# Designing a minibinder against a MerR family regulator

The target is a MerR family transcriptional regulator from Pseudomonadota.

Target sequence: MVQSQDLNFTISKLAAHCGVGVETVRFYQRNELLEIPQAQQGATRRYGQAHVERLQFIKKAQLAGFTLREIKQLIALDSTEERSQVLALAQERLQDIERKIIDLHDARDALSQLVNACQTGHAGPCPIIESFETSSSKNKVV

Starting binder sequence: SLIEFLRELKEKYRDNEDVVWALEFGIDAIKEGEPPEKFLNFFRYMAKNFDPVYADVIAEVEEYLRQ

The predicted pose of the binder on its target:
């Protein structure tokens, strides 16, 4: 384990380190996604490795498509086994999204080839493009 | 006022608790004297990472500010 006690960030340094604005950190704190550390009277609040890890978790869950409400619910289930299951599901959802992006790129590339064929002098399969627009017409043609 | 307009948006988006919480946070920030640009940037982050509905909210605030 890295010595997390060595990190001693102000809120501005925490936000910069995690690639978010300070207002985003404060919003997460207002919604109880990130704890507010105790501070001595008059002292600036200080943040450590645990705050960095929580912010990184929130960012990764957002990128995987979880809503803020879902993320708050997941964090409220403060259990090592439950937290591990949530991370695994989030990672699997991310992989699913990446596969869908690849599939969409493949579909785009296939359609682009048909468009090029229509544009470059060989009359392309315009009926194929039309059949993508209507399933009833596709059935009648076939 | 901007605060009153944001309260109207809270009612408009009342069925989306995440948007309501974000609007309440924005109202608090404006009351504390933060410039509206920070509120709009916060919502841009939310639109990118949470839900495109925040882009709709940004558009409404920007239209209000042009008047």
């Amino acid at each position: 384990m890295v010595q997390s006690q060595d990190l001693n960030f102000t809120i501005s340094k925490l936000a910069a380190h995690c690639g978010v604005g300070v207002e985003t950190v404060r919003f997460y704190q207002r919604n109880e996604l990130l704890e507010i550390p105790q501070a001595q009277q008059g002292a600036t609040r200080r943040y450590g490795q645990a705050h960095v890890e929580r912010l990184q978790f929130i960012k990764k869950a957002q990128l995987a498509g979880f809503t803020l409400r879902e993320i708050k619910q997941l964090i409220a289930l403060d259990s090592t086994e439950e937290r591990s299951q949530v991370l695994a599901l989030a990672q699997e959802r991310l992989q699913d999204i990446e596969r869908k992006i690849i599939d969409l790129h493949d579909a785009r590339d296939a359609l682009s080839q048909l468009v090029n064929a229509c544009q470059t002098g060989h009359a392309g399969p315009c009926p194929i493009i039309e059949s993508f627009e209507t399933s009833s017409s596709k059935n009648k043609v076939v | 006022s901007l605060i009153e307009f944001l309260r109207e948006l809270k009612e408009k988006y009342r069925d989306n608790e995440d948007v309501v919480w974000a609007l309440e946070f924005g109202i608090d920030a404006i009351k504390e004297g933060e410039p509206p640009e920070k509120f709009l940037n916060f919502f841009r982050y939310m639109a990118k990472n949470f839900d495109p509905v925040y882009a709709d909210v940004i558009a409404e605030v920007e239209e209000y500010l042009r008047q």

All structures here are computed models, and the binding outcomes drawn from them are predictions rather than measurements.

## 1. D18L

Problem: The starting design is the first parent, the design a variant must beat. Its D18, on helix 2, hydrogen-bonds to the backbone of target L68 and R69 and rests against L68. What does D18L do?

Solution: Predicted binding is far weaker, and the parent stays. The variant cannot be placed reliably on the target. Leucine is close to aspartate in size, but its side chain cannot accept hydrogen bonds, so a polar anchor is probably lost.

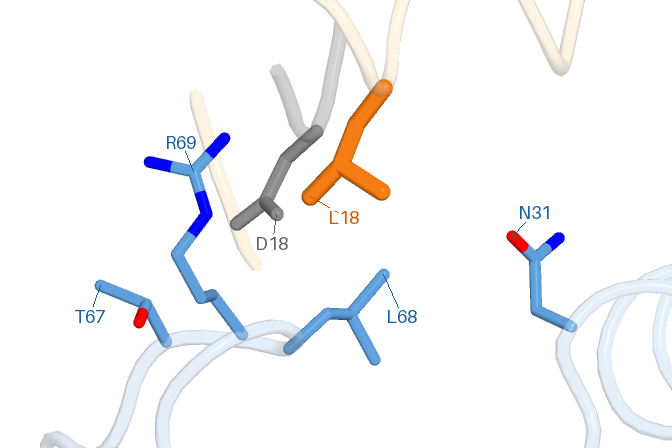
D18L is shown near target N31, T67, L68 and R69, with the old side chain in gray, the new one in orange and target residues in blue. Only one of the repeated predictions is pictured each time, with dashes for its possible hydrogen bonds; only those that persist from model to model count as bonds in the text.

## 2. F25I

Problem: Binder F25, on helix 2, lies against target R26, F27 and R30. How does F25I fare?

Solution: The variant is predicted to bind much worse and is dropped. Modeling yields no dependable complex. Isoleucine is hydrophobic too, but its short, branched side chain probably cannot cover the surface that a flat ring does.

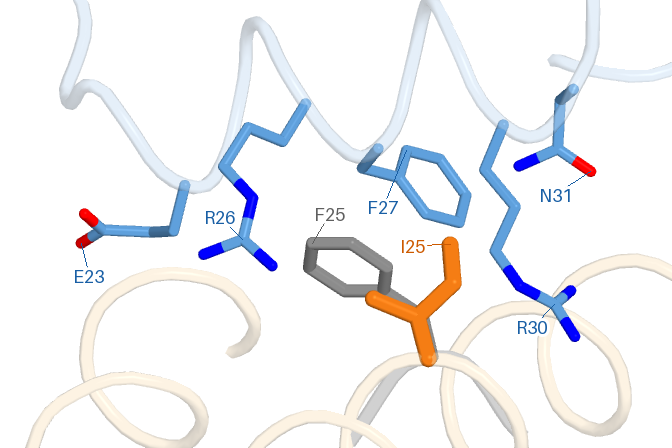
F25I is overlaid on the parent's pose, beside target E23, R26, F27, R30 and N31.

## 3. F25W

Problem: F25W enlarges the binder ring that meets target R26, F27 and R30. What follows?

Solution: Predicted affinity is lower, so F25 remains. The bound arrangement is again uncertain. Tryptophan costs less than isoleucine, suggesting that the site suits an aromatic ring but has limited room.

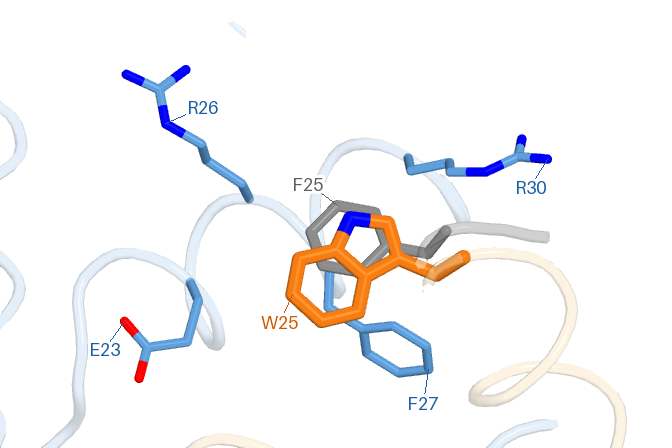
F25W appears with target E23, R26, F27 and R30.

## 4. F42G

Problem: On binder helix 3, F42 contacts target E23, T24 and F27. What is the effect of F42G?

Solution: The substitution is computed to be highly unfavorable and is not kept. No trustworthy pose emerges. Removing the side chain probably leaves a gap in the interface, and glycine may also loosen the helix.

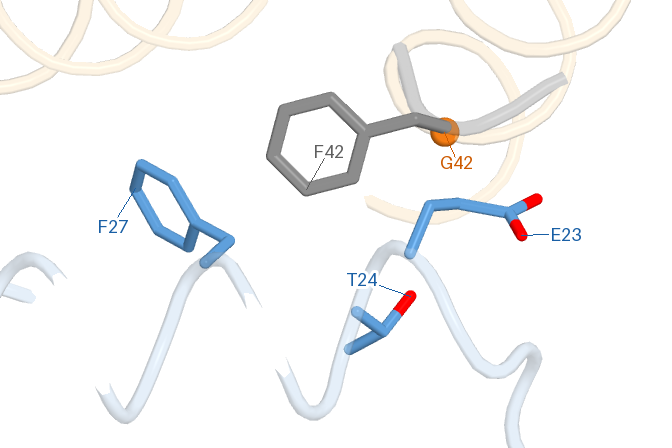
F42G is superimposed on the parent's pose, with target E23, T24 and F27.

## 5. W21L

Problem: Binder W21, on helix 2, leans on target N31. How does W21L compare?

Solution: Predicted binding is far stronger, and this variant becomes the parent. L21 keeps the contact with target N31 and adds F27 and L68. The smaller leucine seems to fit against these hydrophobic residues in a way the bulky indole cannot.

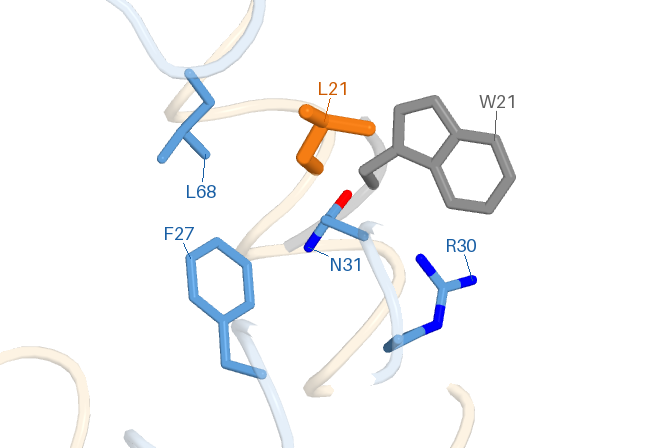
W21L is shown among target F27, R30, N31 and L68.

## 6. Y45D

Problem: Binder Y45, on helix 3, sits against target V20 and T24. What happens when Y45D is added to W21L?

Solution: The substitution is predicted to improve binding, making W21L+Y45D the parent. D45 still touches target V20 and now hydrogen-bonds to T24 and the backbone of G21. Elsewhere, binder N49 gains a hydrogen bond to the backbone of target G19, while binder E24 loses its salt bridge to target R30. A short carboxylate probably suits this spot, where a target loop enters a helix and leaves hydrogen-bond donors available.

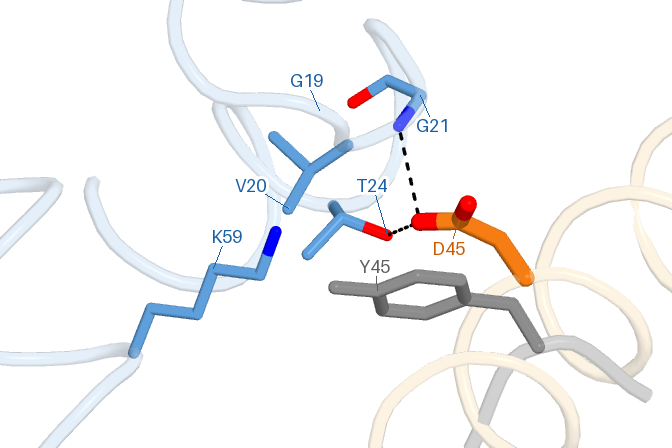
Y45D is drawn with target G19, V20, G21, T24 and K59.

## 7. N49L

Problem: Binder N49, on helix 3, hydrogen-bonds to the backbone of target G19. What does N49L change?

Solution: Predicted affinity is about the same, and the parent is retained. L49 gives up the hydrogen bond and lies against target V20. Either the new contact offsets the loss, or neither contributes much.

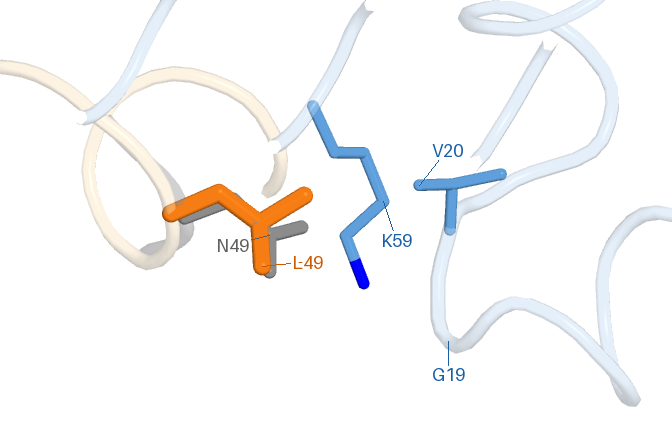
N49L appears beside target G19, V20 and K59.

## 8. F50G

Problem: In the parent, F50 on helix 3 contacts target K59, Q62 and L63. How does F50G turn out?

Solution: Predicted binding is essentially unchanged, and F50 stays. G50 only grazes target Q62. Binder D45 gains packing against target T24, while binder L21 loses its contact with target L68 and binder N49 its bond to target G19. The ring apparently adds little despite the surface it covers.

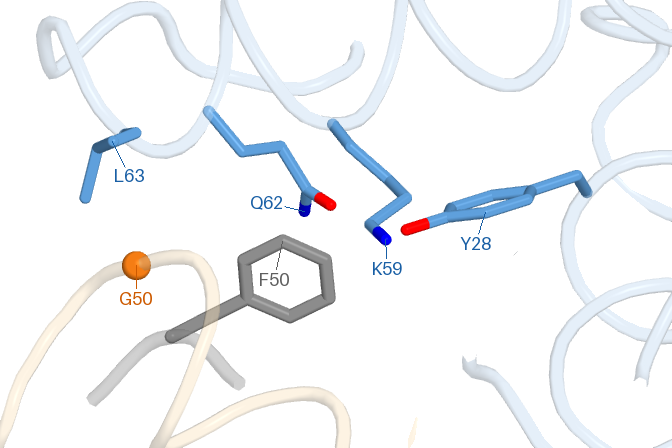
F50G is shown with target Y28, K59, Q62 and L63.

## 9. A29L

Problem: Binder A29, on helix 2, has no consistent contact with the target. What comes of A29L?

Solution: The substitution is computed to be roughly neutral and is not adopted. L29 just brushes target E23, and binder K38 comes near the similarly charged target R26. The added bulk probably buries too little surface to matter.

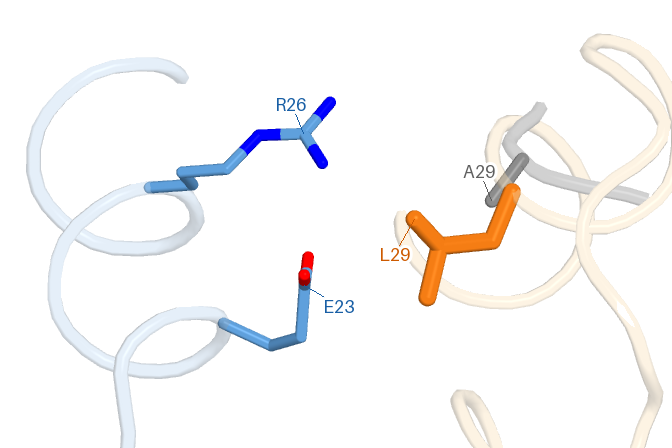
A29L is drawn near target E23 and R26.

## 10. D51N

Problem: D51 lies in a binder loop and makes no lasting target contact. What results when D51N removes its charge?

Solution: The variant is predicted to bind about as well as the parent, which stays. N51 does not engage the target either, the likely reason its charge matters so little.

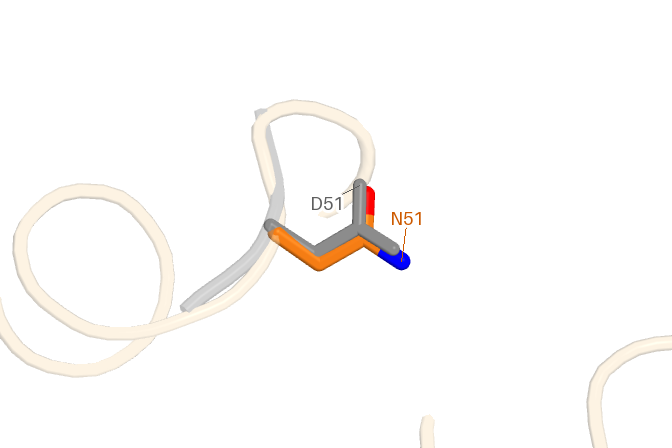
D51N is shown with no target residue close enough to draw.

## 11. D18K

Problem: Binder D18 now rests against target T67 and L68 and hydrogen-bonds to the L68 backbone. How does the charge reversal D18K fare?

Solution: It is predicted to impair binding, so D18 is kept. K18 finds no stable target contact, and binder E17 loses its salt bridge to target R69. Like leucine, lysine offers no side-chain acceptor for a backbone NH, and its charge may be unwelcome near target R69.

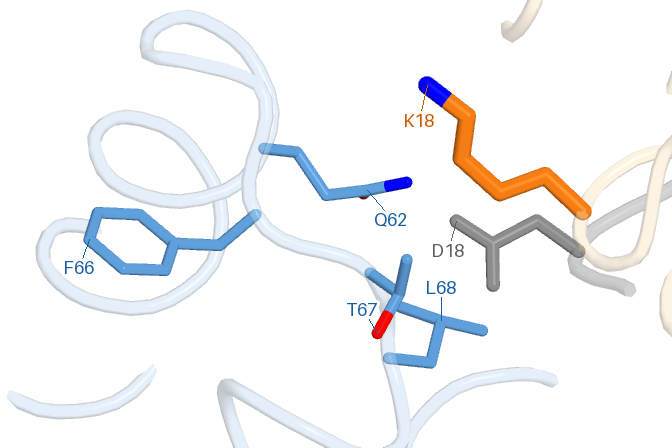
D18K appears with target Q62, F66, T67 and L68.

## 12. D45L

Problem: Binder D45 touches target V20 and hydrogen-bonds to T24 and the G21 backbone. What does D45L do?

Solution: Predicted affinity is much lower, and D45 remains. The model cannot settle on a bound position for the variant. Since aspartate outperforms both leucine and tyrosine, its compact hydrogen-bonding group probably matters more here than hydrophobic contact.

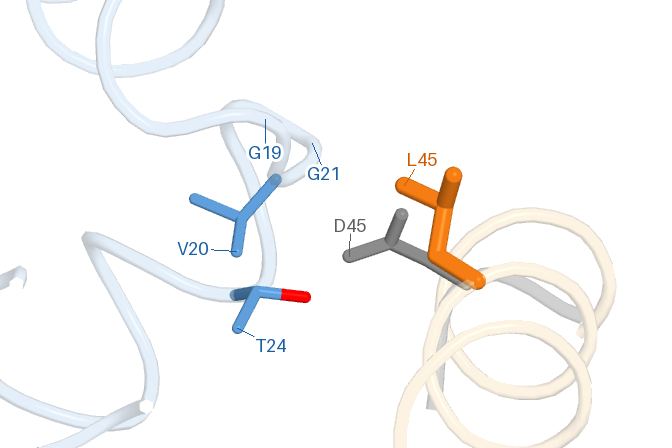
D45L is laid over the parent's pose, next to target G19, V20, G21 and T24.

## 13. L21H

Problem: In the parent, L21 nestles against target F27 and L68. What is the outcome of L21H?

Solution: The variant is predicted to bind worse and is set aside. H21 keeps target F27 but loses L68. Neither histidine nor tryptophan engages both, which suggests that this patch prefers a medium-sized aliphatic side chain to these rigid, partly polar rings.

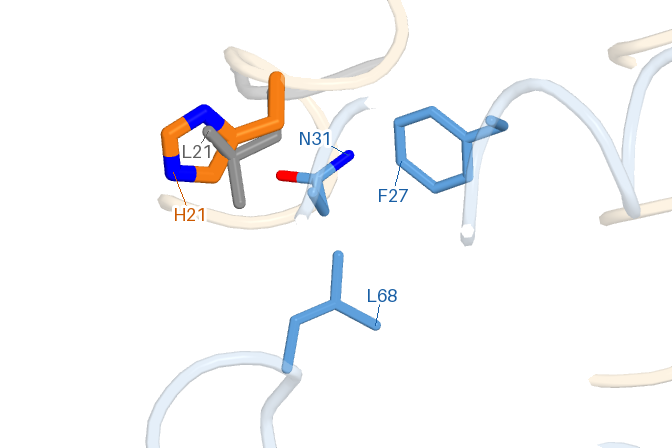
L21H is shown beside target F27, N31 and L68.

## 14. E24D

Problem: Binder E24, on helix 2, now makes only glancing contact with target R30. What happens when E24D shortens it?

Solution: Predicted binding hardly moves, and the parent stands. D24 also skims target R30, and binder K38 approaches the positive target R26. Neither acid holds a steady salt bridge here, which may explain why length makes little difference.

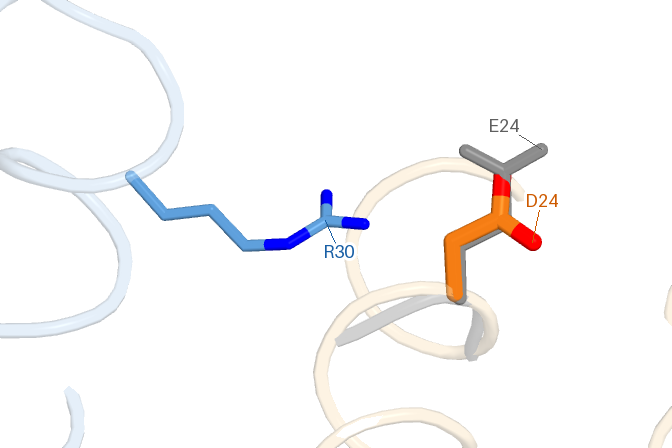
E24D is drawn with target R30.

## 15. F25Y

Problem: Binder F25 now contacts target E23, R26, F27 and R30. F25Y adds a hydroxyl to its ring. With what result?

Solution: Predicted affinity is similar, and F25 is retained. Y25 still lies against target R26, F27 and R30 and hydrogen-bonds to E23. Unlike isoleucine and tryptophan, tyrosine preserves the original ring's shape. Its new bond may only repay the cost of taking polar groups out of water.

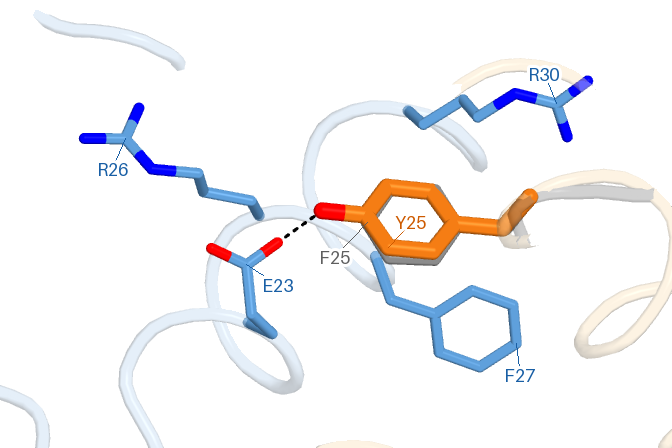
F25Y appears among target E23, R26, F27 and R30.

## 16. F42M

Problem: Binder F42 presses against target E23, T24 and F27. How does F42M compare?

Solution: The substitution is computed to be about neutral and is not carried forward. M42 reaches the same target residues. Binder D45 gains packing against target T24, as does binder M46 against target Y28. Meanwhile, binder K38 nears the like-charged target R26, and binder N49 loses its bond to target G19. Taken with F42G, this suggests that the position needs hydrophobic bulk, though not necessarily a ring.

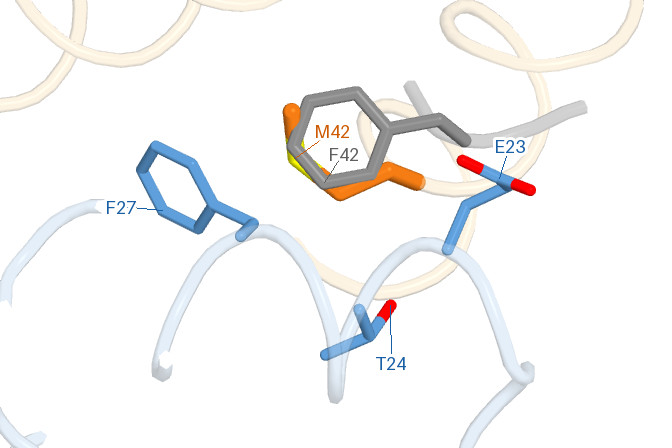
F42M is shown with target E23, T24 and F27.

## 17. F50S

Problem: F50S puts a small polar side chain where binder F50 meets target K59, Q62 and L63. What follows?

Solution: The variant is predicted to bind much as the parent does, so the parent stays. S50 touches only target Q62. Binder L21 loses contact with target L68, and binder N49 its bond to target G19. As with glycine, the ring appears dispensable, though the contacts do not explain why these losses cost so little.

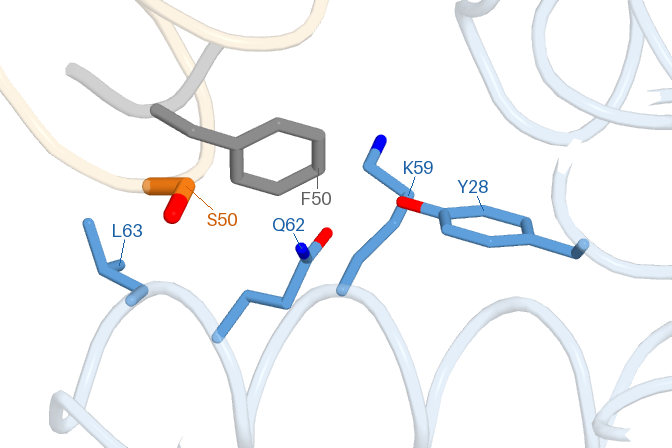
F50S is drawn near target Y28, K59, Q62 and L63.

## 18. A22N

Problem: Binder A22, on helix 2, touches target F27. What is the effect of A22N?

Solution: The substitution is predicted to impair binding severely, and A22 stays. No reliable complex is found. The methyl group probably occupies a tight space against the target's ring, where a larger, polar amide would be crowded and short of hydrogen-bond partners.

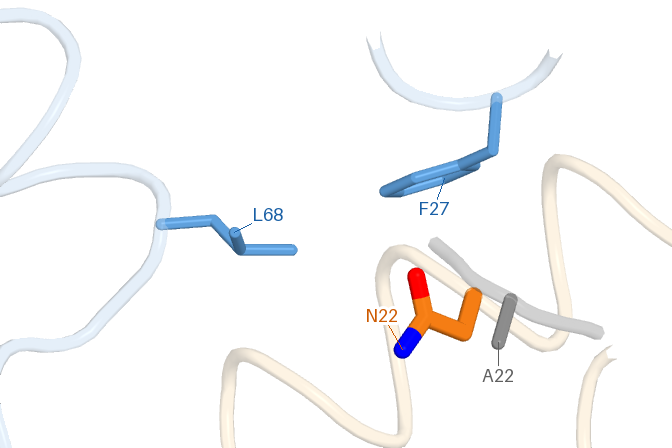
A22N is placed on the parent's pose, with target F27 and L68.

## 19. K38S

Problem: Binder K38, on helix 3, lies against target E23 and forms a salt bridge with it. How does K38S fare?

Solution: Predicted binding is about level with the parent's, and K38 is kept. S38 has no persistent target contact. The salt bridge may be worth little because water competes for both charges, or because nearby target R26 offsets the attraction.

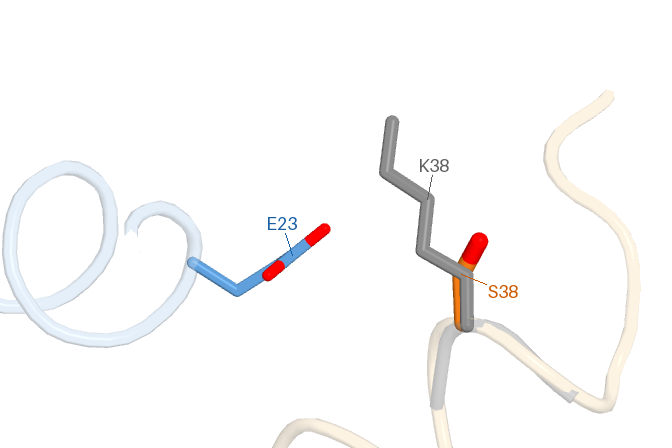
K38S appears beside target E23.

## The final design and what this target wants

The best design is W21L+Y45D, which is predicted to bind far better than the starting design and has a confidently modeled interface.

Final binder sequence: SLIEFLRELKEKYRDNEDVVLALEFGIDAIKEGEPPEKFLNFFRDMAKNFDPVYADVIAEVEEYLRQ

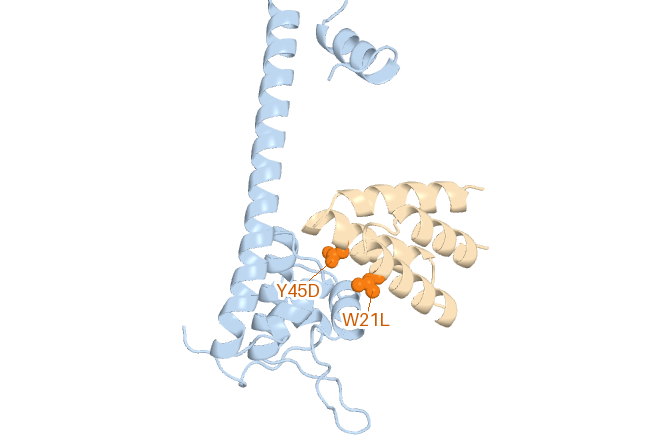
The final complex shows the target in pale blue and the binder in pale orange, with the side chains from W21L+Y45D as orange spheres.

The predictions favor a closely fitted hydrophobic cluster around target F27, supplied by binder helices 2 and 3. On the binder, that means leucine at 21, a small alanine at 22, phenylalanine or tyrosine at 25, and a large nonpolar side chain such as phenylalanine or methionine at 42. They also favor an aspartate on each side of the cluster, with binder D18 bonding to the backbone of target L68, and binder D45 to target T24 and the G21 backbone.

Binder positions 24, 29, 38, 49, 50 and 51 tolerate the single substitutions tried, even where a modeled contact disappears. For stronger predicted binding, avoid trading either anchoring aspartate for a hydrophobic side chain, or placing a positive charge at 18, tryptophan or histidine at 21, a larger polar group at 22, a branched or oversized side chain at 25, or glycine at 42.